# Editing a minibinder against KaiB

The target is the circadian clock protein KaiB from *Mucilaginibacter conchicola*, or possibly one domain of it.

Target sequence: MSDWEQQAEDETFDLRLFVAGTSPVSIRAINNLKSILDEYSSGQYNLEIIDAHQQPTLARDENITALPMLIKKAPNPKRLLVGDMSDRSKVLRGLGINQ

Starting binder sequence: NFESKDILKELAFIFRQKGYSDEEIEELLENAEKYIKVAQKLAKEDPNFTFKDFVEILFEVAEEELKEQQ

Modelled complex:
Amino acid sequence: MSDWEQQAEDETFDLRLFVAGTSPVSIRAINNLKSILDEYSSGQYNLEIIDAHQQPTLARDENITALPMLIKKAPNPKRLLVGDMSDRSKVLRGLGINQ
Amino acid sequence: NFESKDILKELAFIFRQKGYSDEEIEELLENAEKYIKVAQKLAKEDPNFTFKDFVEILFEVAEEELKEQQ
């Protein structure tokens, strides 16, 4: 038995990030979000990145100023964040991470 | 299945109970309204998505935008 298998089953983030192609703001949002998740998650997160330009049924341009957009589907409460995720305090609040 | 008027009415009640002024509530509802269609799409994708989830998502994003506008 190796010691690498002892991971606690804790709250796993279930996240979806909508981006607008490969724009600089989209790249920043991806990198900023992953940096935070890697720091504060014990490797227990699911992140689906959706290019809104490639998925029109999920991300019709109802409001172009809403991208990038992060959806926290789990754990509850569900949350929605907008922007490039550069405001660390805002992202931590949205994810429910006390710091 | 979640009507915009029902969501906005519930949000207005909650913002009032939190102590926001009439002027702040007007802005919070404008902020929330921008995301109703996105939340409706999410609710269609997830059969366990509740009215409470809908309200909480819109409440929080509206408050965050109000803070950014100050």

All structures and binding outcomes here are computed predictions, and none comes from an assay.

## Step 1: E64Y

Each edit is judged against the reference, the best design so far, which at first is the starting binder. What does E64Y, in the binder's third helix, do?

It comes out behind in the prediction. Binder E64 forms a salt bridge with target R93, whereas the uncharged tyrosine lies against target V82 and G83. The pose shifts: the binder's second helix picks up target N63 and T65 but loses L58, I71 and R16. Both the lost charge and the displacement may contribute.

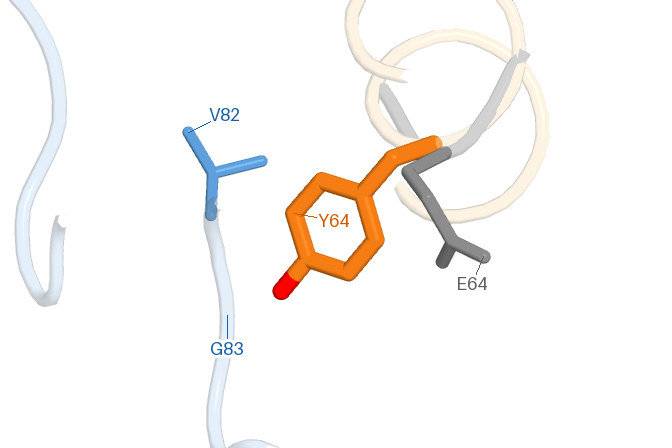
E64Y near target V82 and G83, with the old binder laid onto the new pose, the old side chain gray, the new one orange and target residues blue. Throughout, dashed lines are the polar contacts of just the one model drawn; a bond that most other predictions lack is treated as absent in the text.

## Step 2: V61I

How does V61I, which adds a carbon to a third-helix side chain, compare?

The prediction is essentially unchanged, so the reference stays. Either side chain rests against target L80. Elsewhere, binder V38 gains contact with that leucine while binder I57 loses target R79. Isoleucine keeps valine's branched, nonpolar character, which probably explains why it is tolerated.

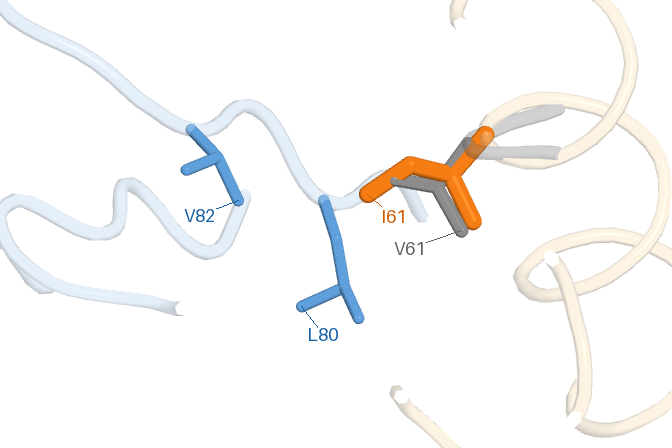
V61I beside target L80 and V82.

## Step 3: Y35R

What follows from Y35R in the binder's second helix?

The calculation strongly disfavors it. The tyrosine lies across target A66, M69, L80 and V82, and with arginine no reliable binding arrangement emerges. An aromatic ring can cover such a hydrophobic patch, while arginine would presumably bring a charge that is costly to bury there.

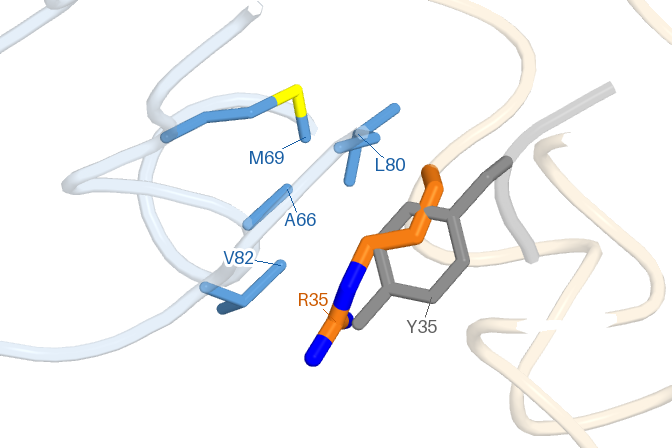
Y35R with target A66, M69, L80 and V82.

## Step 4: E64N

How does the binder fare with a small, neutral amide from E64N?

The modelled interaction gets weaker. Asparagine touches target K90 in place of the glutamate's salt bridge to target R93, and binder K41 leaves target L58. Polarity alone seems a poor substitute for negative charge beside these basic residues.

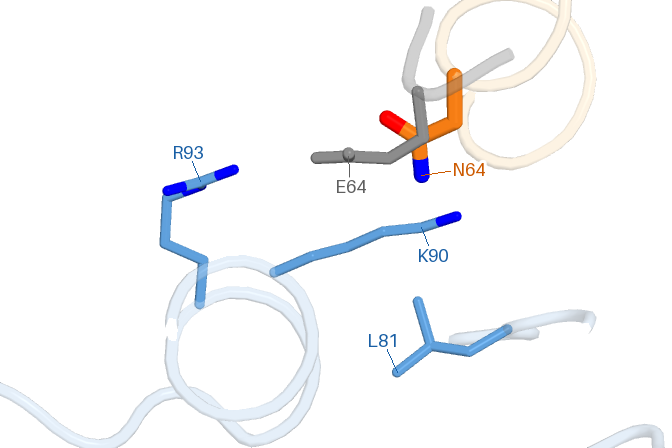
E64N near target L81, K90 and R93.

## Step 5: E64M

And what of E64M, which puts a flexible, nonpolar side chain there?

This edit comes out far behind in the prediction. Methionine also gives up the bridge to target R93 and settles against target K90. A greasy side chain is plausibly a poor match for charged neighbors, although the contacts alone do not explain why it fares so much worse than asparagine.

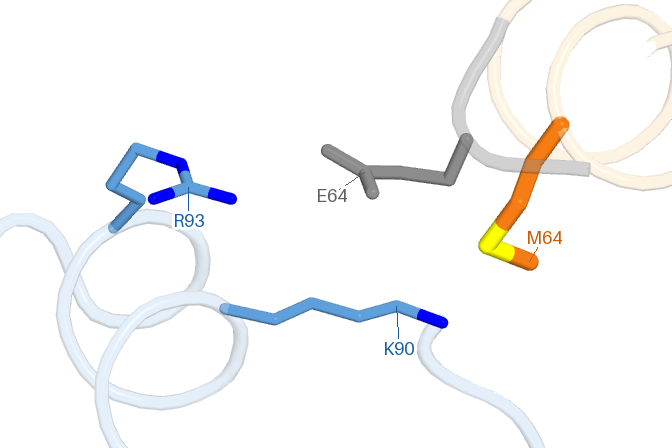
E64M beside target K90 and R93.

## Step 6: I57Q

What happens when I57Q makes a third-helix position polar?

The edit is predicted to destabilize the complex. Binder I57 nestles against target K78, R79 and L80, whereas glutamine makes a hydrogen bond to the backbone of L80. The pose shifts as in step 1, gaining target N63 and T65 and losing L58, I71 and R16. The hydrogen bond apparently does not repay the lost packing.

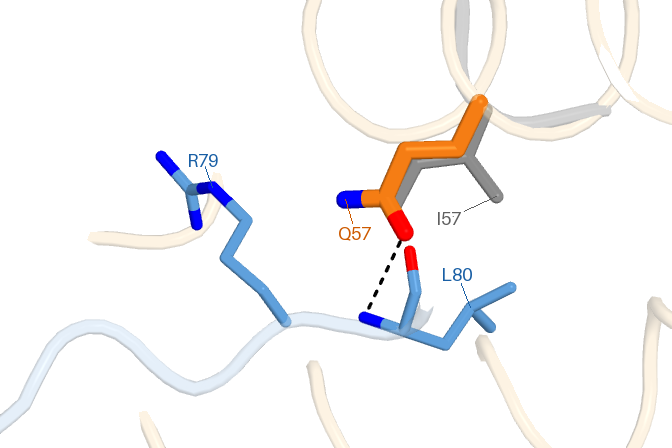
I57Q with target R79 and L80, the old binder laid onto the new pose.

## Step 7: E45S

How does E45S, in the binder's second helix, change the prediction?

The variant falls behind the reference. The glutamate's salt bridge with target R16 becomes a serine hydrogen bond to the same residue. Binder V38 gains target N63 and binder D53 pairs with target K78, yet these gains seem too small to replace the original charge pair.

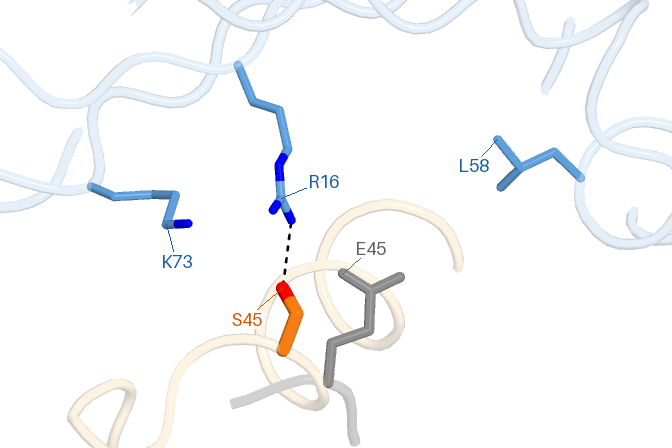
E45S near target R16, L58 and K73.

## Step 8: D53E

What is the effect of lengthening a third-helix acid through D53E?

It is disfavored by the calculation. Binder D53 simply rests against target K78, while the longer glutamate forms a salt bridge with it. The contacts do not explain the setback, and they show that an added salt bridge need not improve a design.

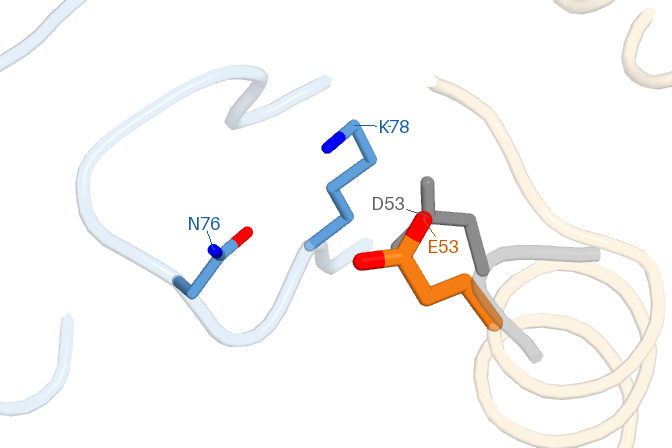
D53E beside target N76 and K78.

## Step 9: E64D

What is the effect of shortening a third-helix acid through E64D?

The edit is predicted to stabilize the complex, and this design becomes the reference. Aspartate sits against target K90, without the glutamate's bridge to target R93 in this model. Binder D46 gains a salt bridge with target K78, binder K37 reaches target N63, and binder K41 moves from target L58 to E62. Binder I57 loses target R79.

Asparagine is similar in size and also touches K90, yet it falls behind. That comparison suggests that charge matters near these basic residues, and the shorter acid may let the rest of the binder seat better.

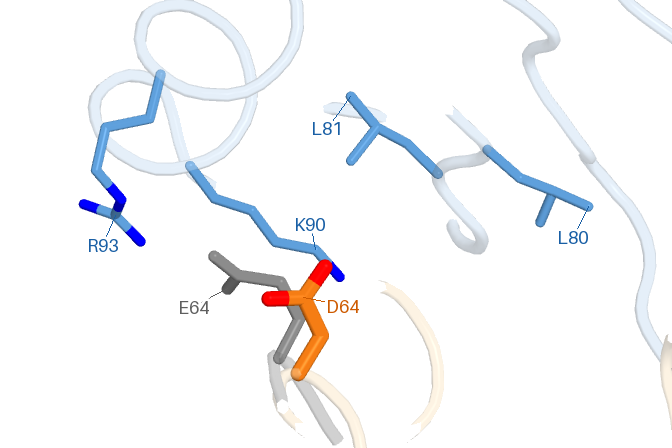
E64D with target L80, L81, K90 and R93.

## Step 10: L42R

With E64D carried forward, what does L42R do in the second helix?

The modelled interaction gets much weaker. Binder L42 leans on target I71, and the arginine variant yields no dependable pose. The edit probably spoils a hydrophobic contact while bringing positive charge near target R16 and K73.

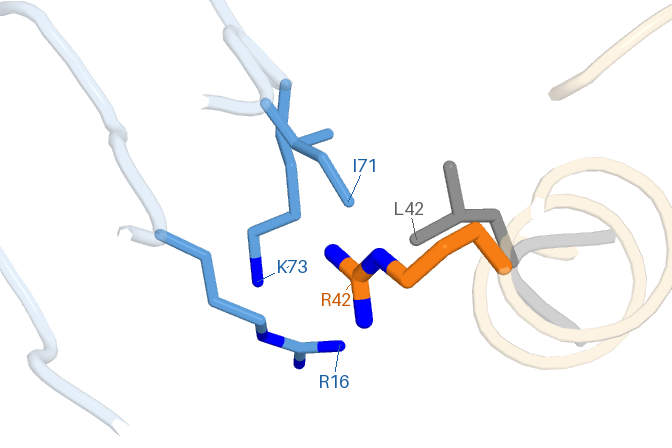
L42R near target R16, I71 and K73, the variant laid onto the earlier design's pose.

## Step 11: L42G

How does removing that side chain with L42G compare?

This too comes out far behind the reference in the prediction, again without a trustworthy pose. Glycine offers target I71 no side chain and tends to loosen helices. Since it adds no charge, the two edits together suggest that the leucine itself is valuable, for packing, helix stability or both.

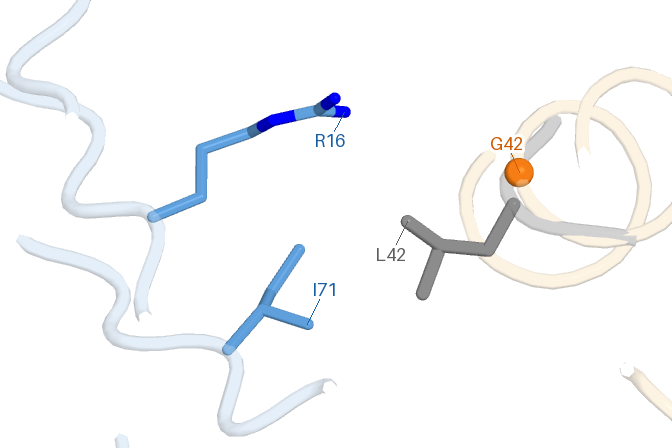
L42G near target R16 and I71, the variant laid onto the earlier design's pose.

## Step 12: V61K

What does the calculation make of V61K in the third helix?

It disfavors the edit heavily. Binder V61 now only grazes target L80 and V82, yet with lysine the binder has no convincing placement. A long, charged side chain is probably unwelcome beside these nonpolar residues, and target K90 may add repulsion.

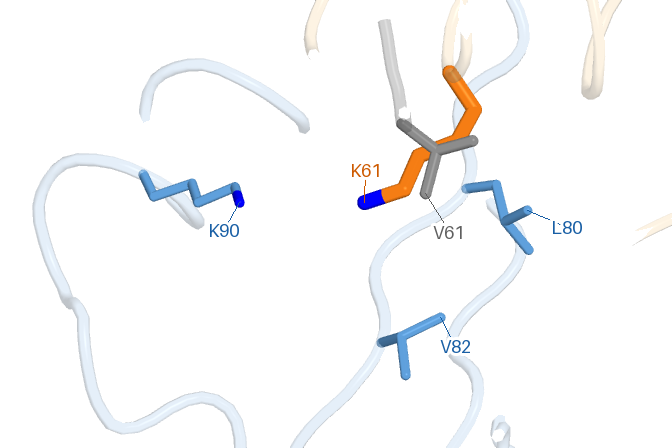
V61K with target L80, V82 and K90.

## Step 13: K34Y

What comes of placing an aromatic ring in the second helix with K34Y?

It is predicted to destabilize the complex severely. Binder K34 only brushes target T65, and the tyrosine variant cannot be positioned with confidence. So light a contact does not explain the result, though the ring might crowd the target loop at T65 and A66.

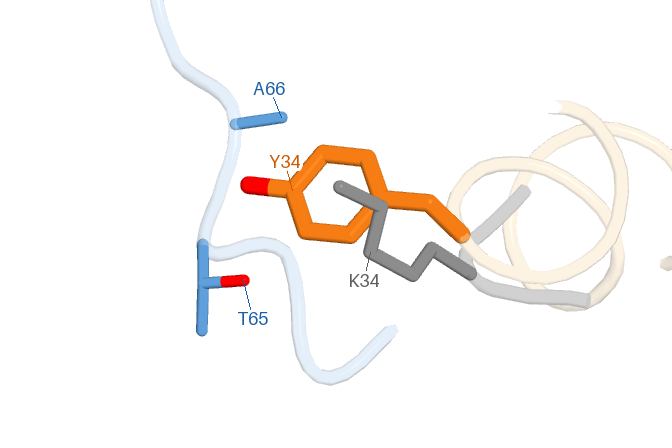
K34Y beside target T65 and A66.

## Step 14: K37P

How does K37P, a proline within the second helix, fare?

It comes out ahead in the prediction and joins E64D in the new reference. Binder K37 lies against target N63. Proline keeps that contact and adds a backbone hydrogen bond to the same residue. Although proline often disrupts helices, here its rigid ring may hold the backbone in a shape that suits the target loop.

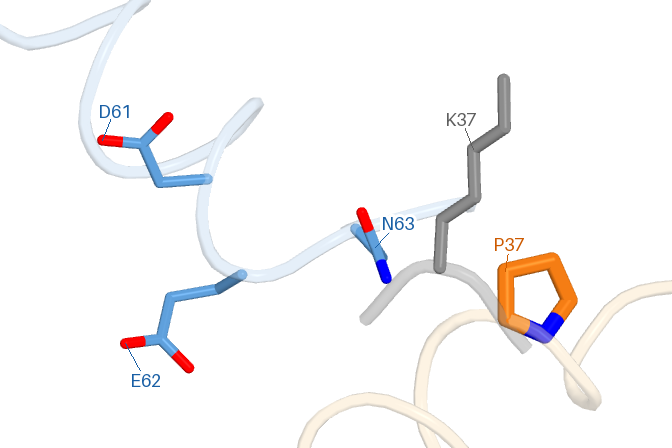
K37P near target D61, E62 and N63.

## Step 15: V61A

On the K37P/E64D reference, what does trimming a side chain with V61A do?

The modelled interaction weakens sharply. Valine lightly touches target L80 and V82, while alanine retains only a faint contact with L80. That small difference hardly explains so large a drop. With isoleucine tolerated and lysine disfavored, the position seems to need nonpolar bulk, perhaps also to support the binder's own fold.

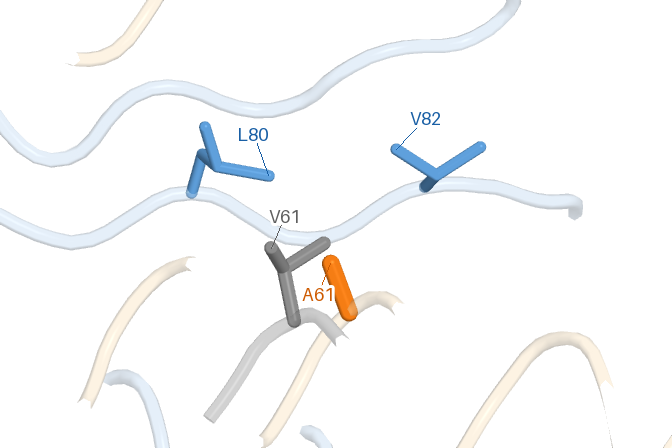
V61A beside target L80 and V82.

## Step 16: V38L

What happens when V38L enlarges a nonpolar residue in the second helix?

The calculation strongly disfavors the change. Binder V38 fits against target M69 and L80. Leucine keeps both and extends to target N63, I64 and I71, while binder L42 loses its hold on I71. The larger side chain may overfill the space and displace its neighbor.

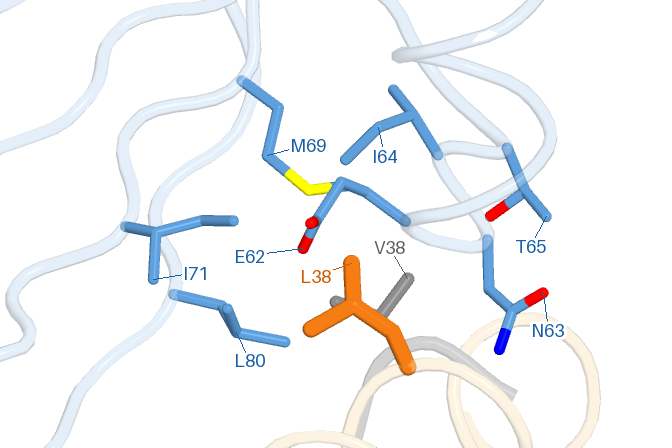
V38L among target E62, N63, I64, T65, M69, I71 and L80.

## Step 17: V38I

And what of V38I, which keeps valine's branching next to the backbone?

It also lands far behind in the prediction. Isoleucine adds target N63 and I71 to the valine's M69 and L80, this time with no loss for binder L42. Displacing that neighbor therefore cannot explain both results. A tight size limit would fit both, though the contacts do not establish it.

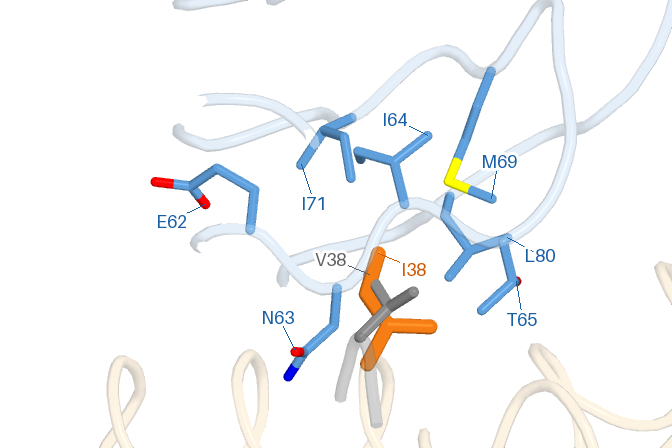
V38I among target E62, N63, I64, T65, M69, I71 and L80.

## Step 18: E60R

What does reversing a third-helix charge with E60R do?

The modelled interaction gets far weaker, and the reference stands. Binder E60 rests on target R79 and forms a salt bridge with target R93. Arginine still touches R79 but loses the bridge and sets like charges side by side, the likely source of the penalty.

Elsewhere, binder K34 loses its backbone hydrogen bond to target T65, binder E45 its bridge to target K73, and binder D46 its packing against target K78. New contacts from binder Y35 to target L80 and binder D53 to target K78 evidently fail to compensate.

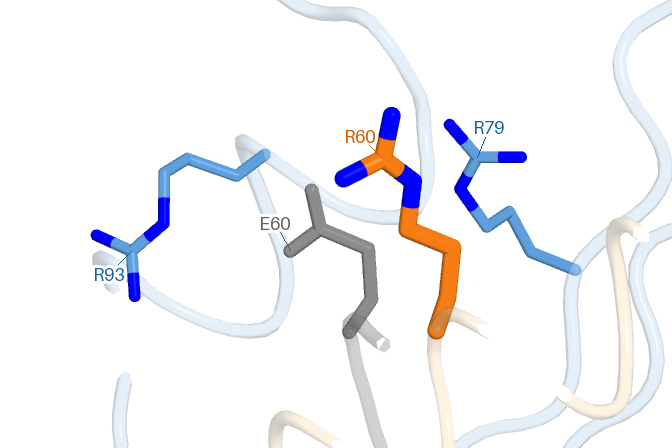
E60R beside target R79 and R93.

## The resulting design

The best design overall is K37P/E64D. It comes out far ahead of the starting binder in the prediction, and its interface is modelled with confidence. In this model, binder D64 both touches target K90 and forms a salt bridge with target R93.

Final binder sequence: NFESKDILKELAFIFRQKGYSDEEIEELLENAEKYIPVAQKLAKEDPNFTFKDFVEILFEVAEDELKEQQ

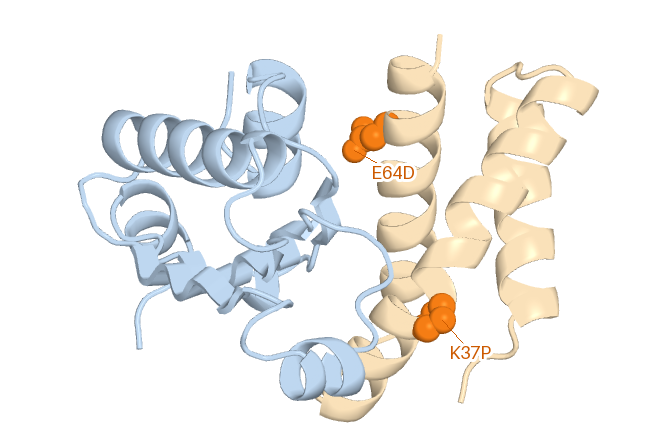
The whole final complex, with the target pale blue, the binder pale orange and the side chains that differ from the start as orange spheres.

## What this target wants from a binder

The predictions favor a closely fitted hydrophobic center. Binder Y35 covers target A66, M69 and V82, binder V38 meets target M69 and L80, binder L42 meets target I71, and binder I57 lies against target K78 and L80. Binder position 35 is best left aromatic, and 42 and 57 nonpolar and bulky. Position 38 prefers valine to larger side chains, while 61 accepts valine or isoleucine but neither alanine nor lysine.

Around that center, the predictions favor acids facing the target's basic residues. Binder E45 pairs with target K73, D46 with target K78, E56 with target R79, E60 and D64 with target R93, and E68 with target K90. The edits support negative charge at binder positions 45, 60 and 64, with aspartate preferred over glutamate at both 53 and 64. Along the target loop at N63 and T65, the models favor backbone hydrogen bonds from binder P37 and K34.

The calculations argue against charged or polar residues in the hydrophobic center, positive charge opposite target R79 and R93, and tyrosine at binder position 34. They also caution against judging an edit by the contacts it adds, since both extra packing and a new salt bridge can accompany weaker predicted binding.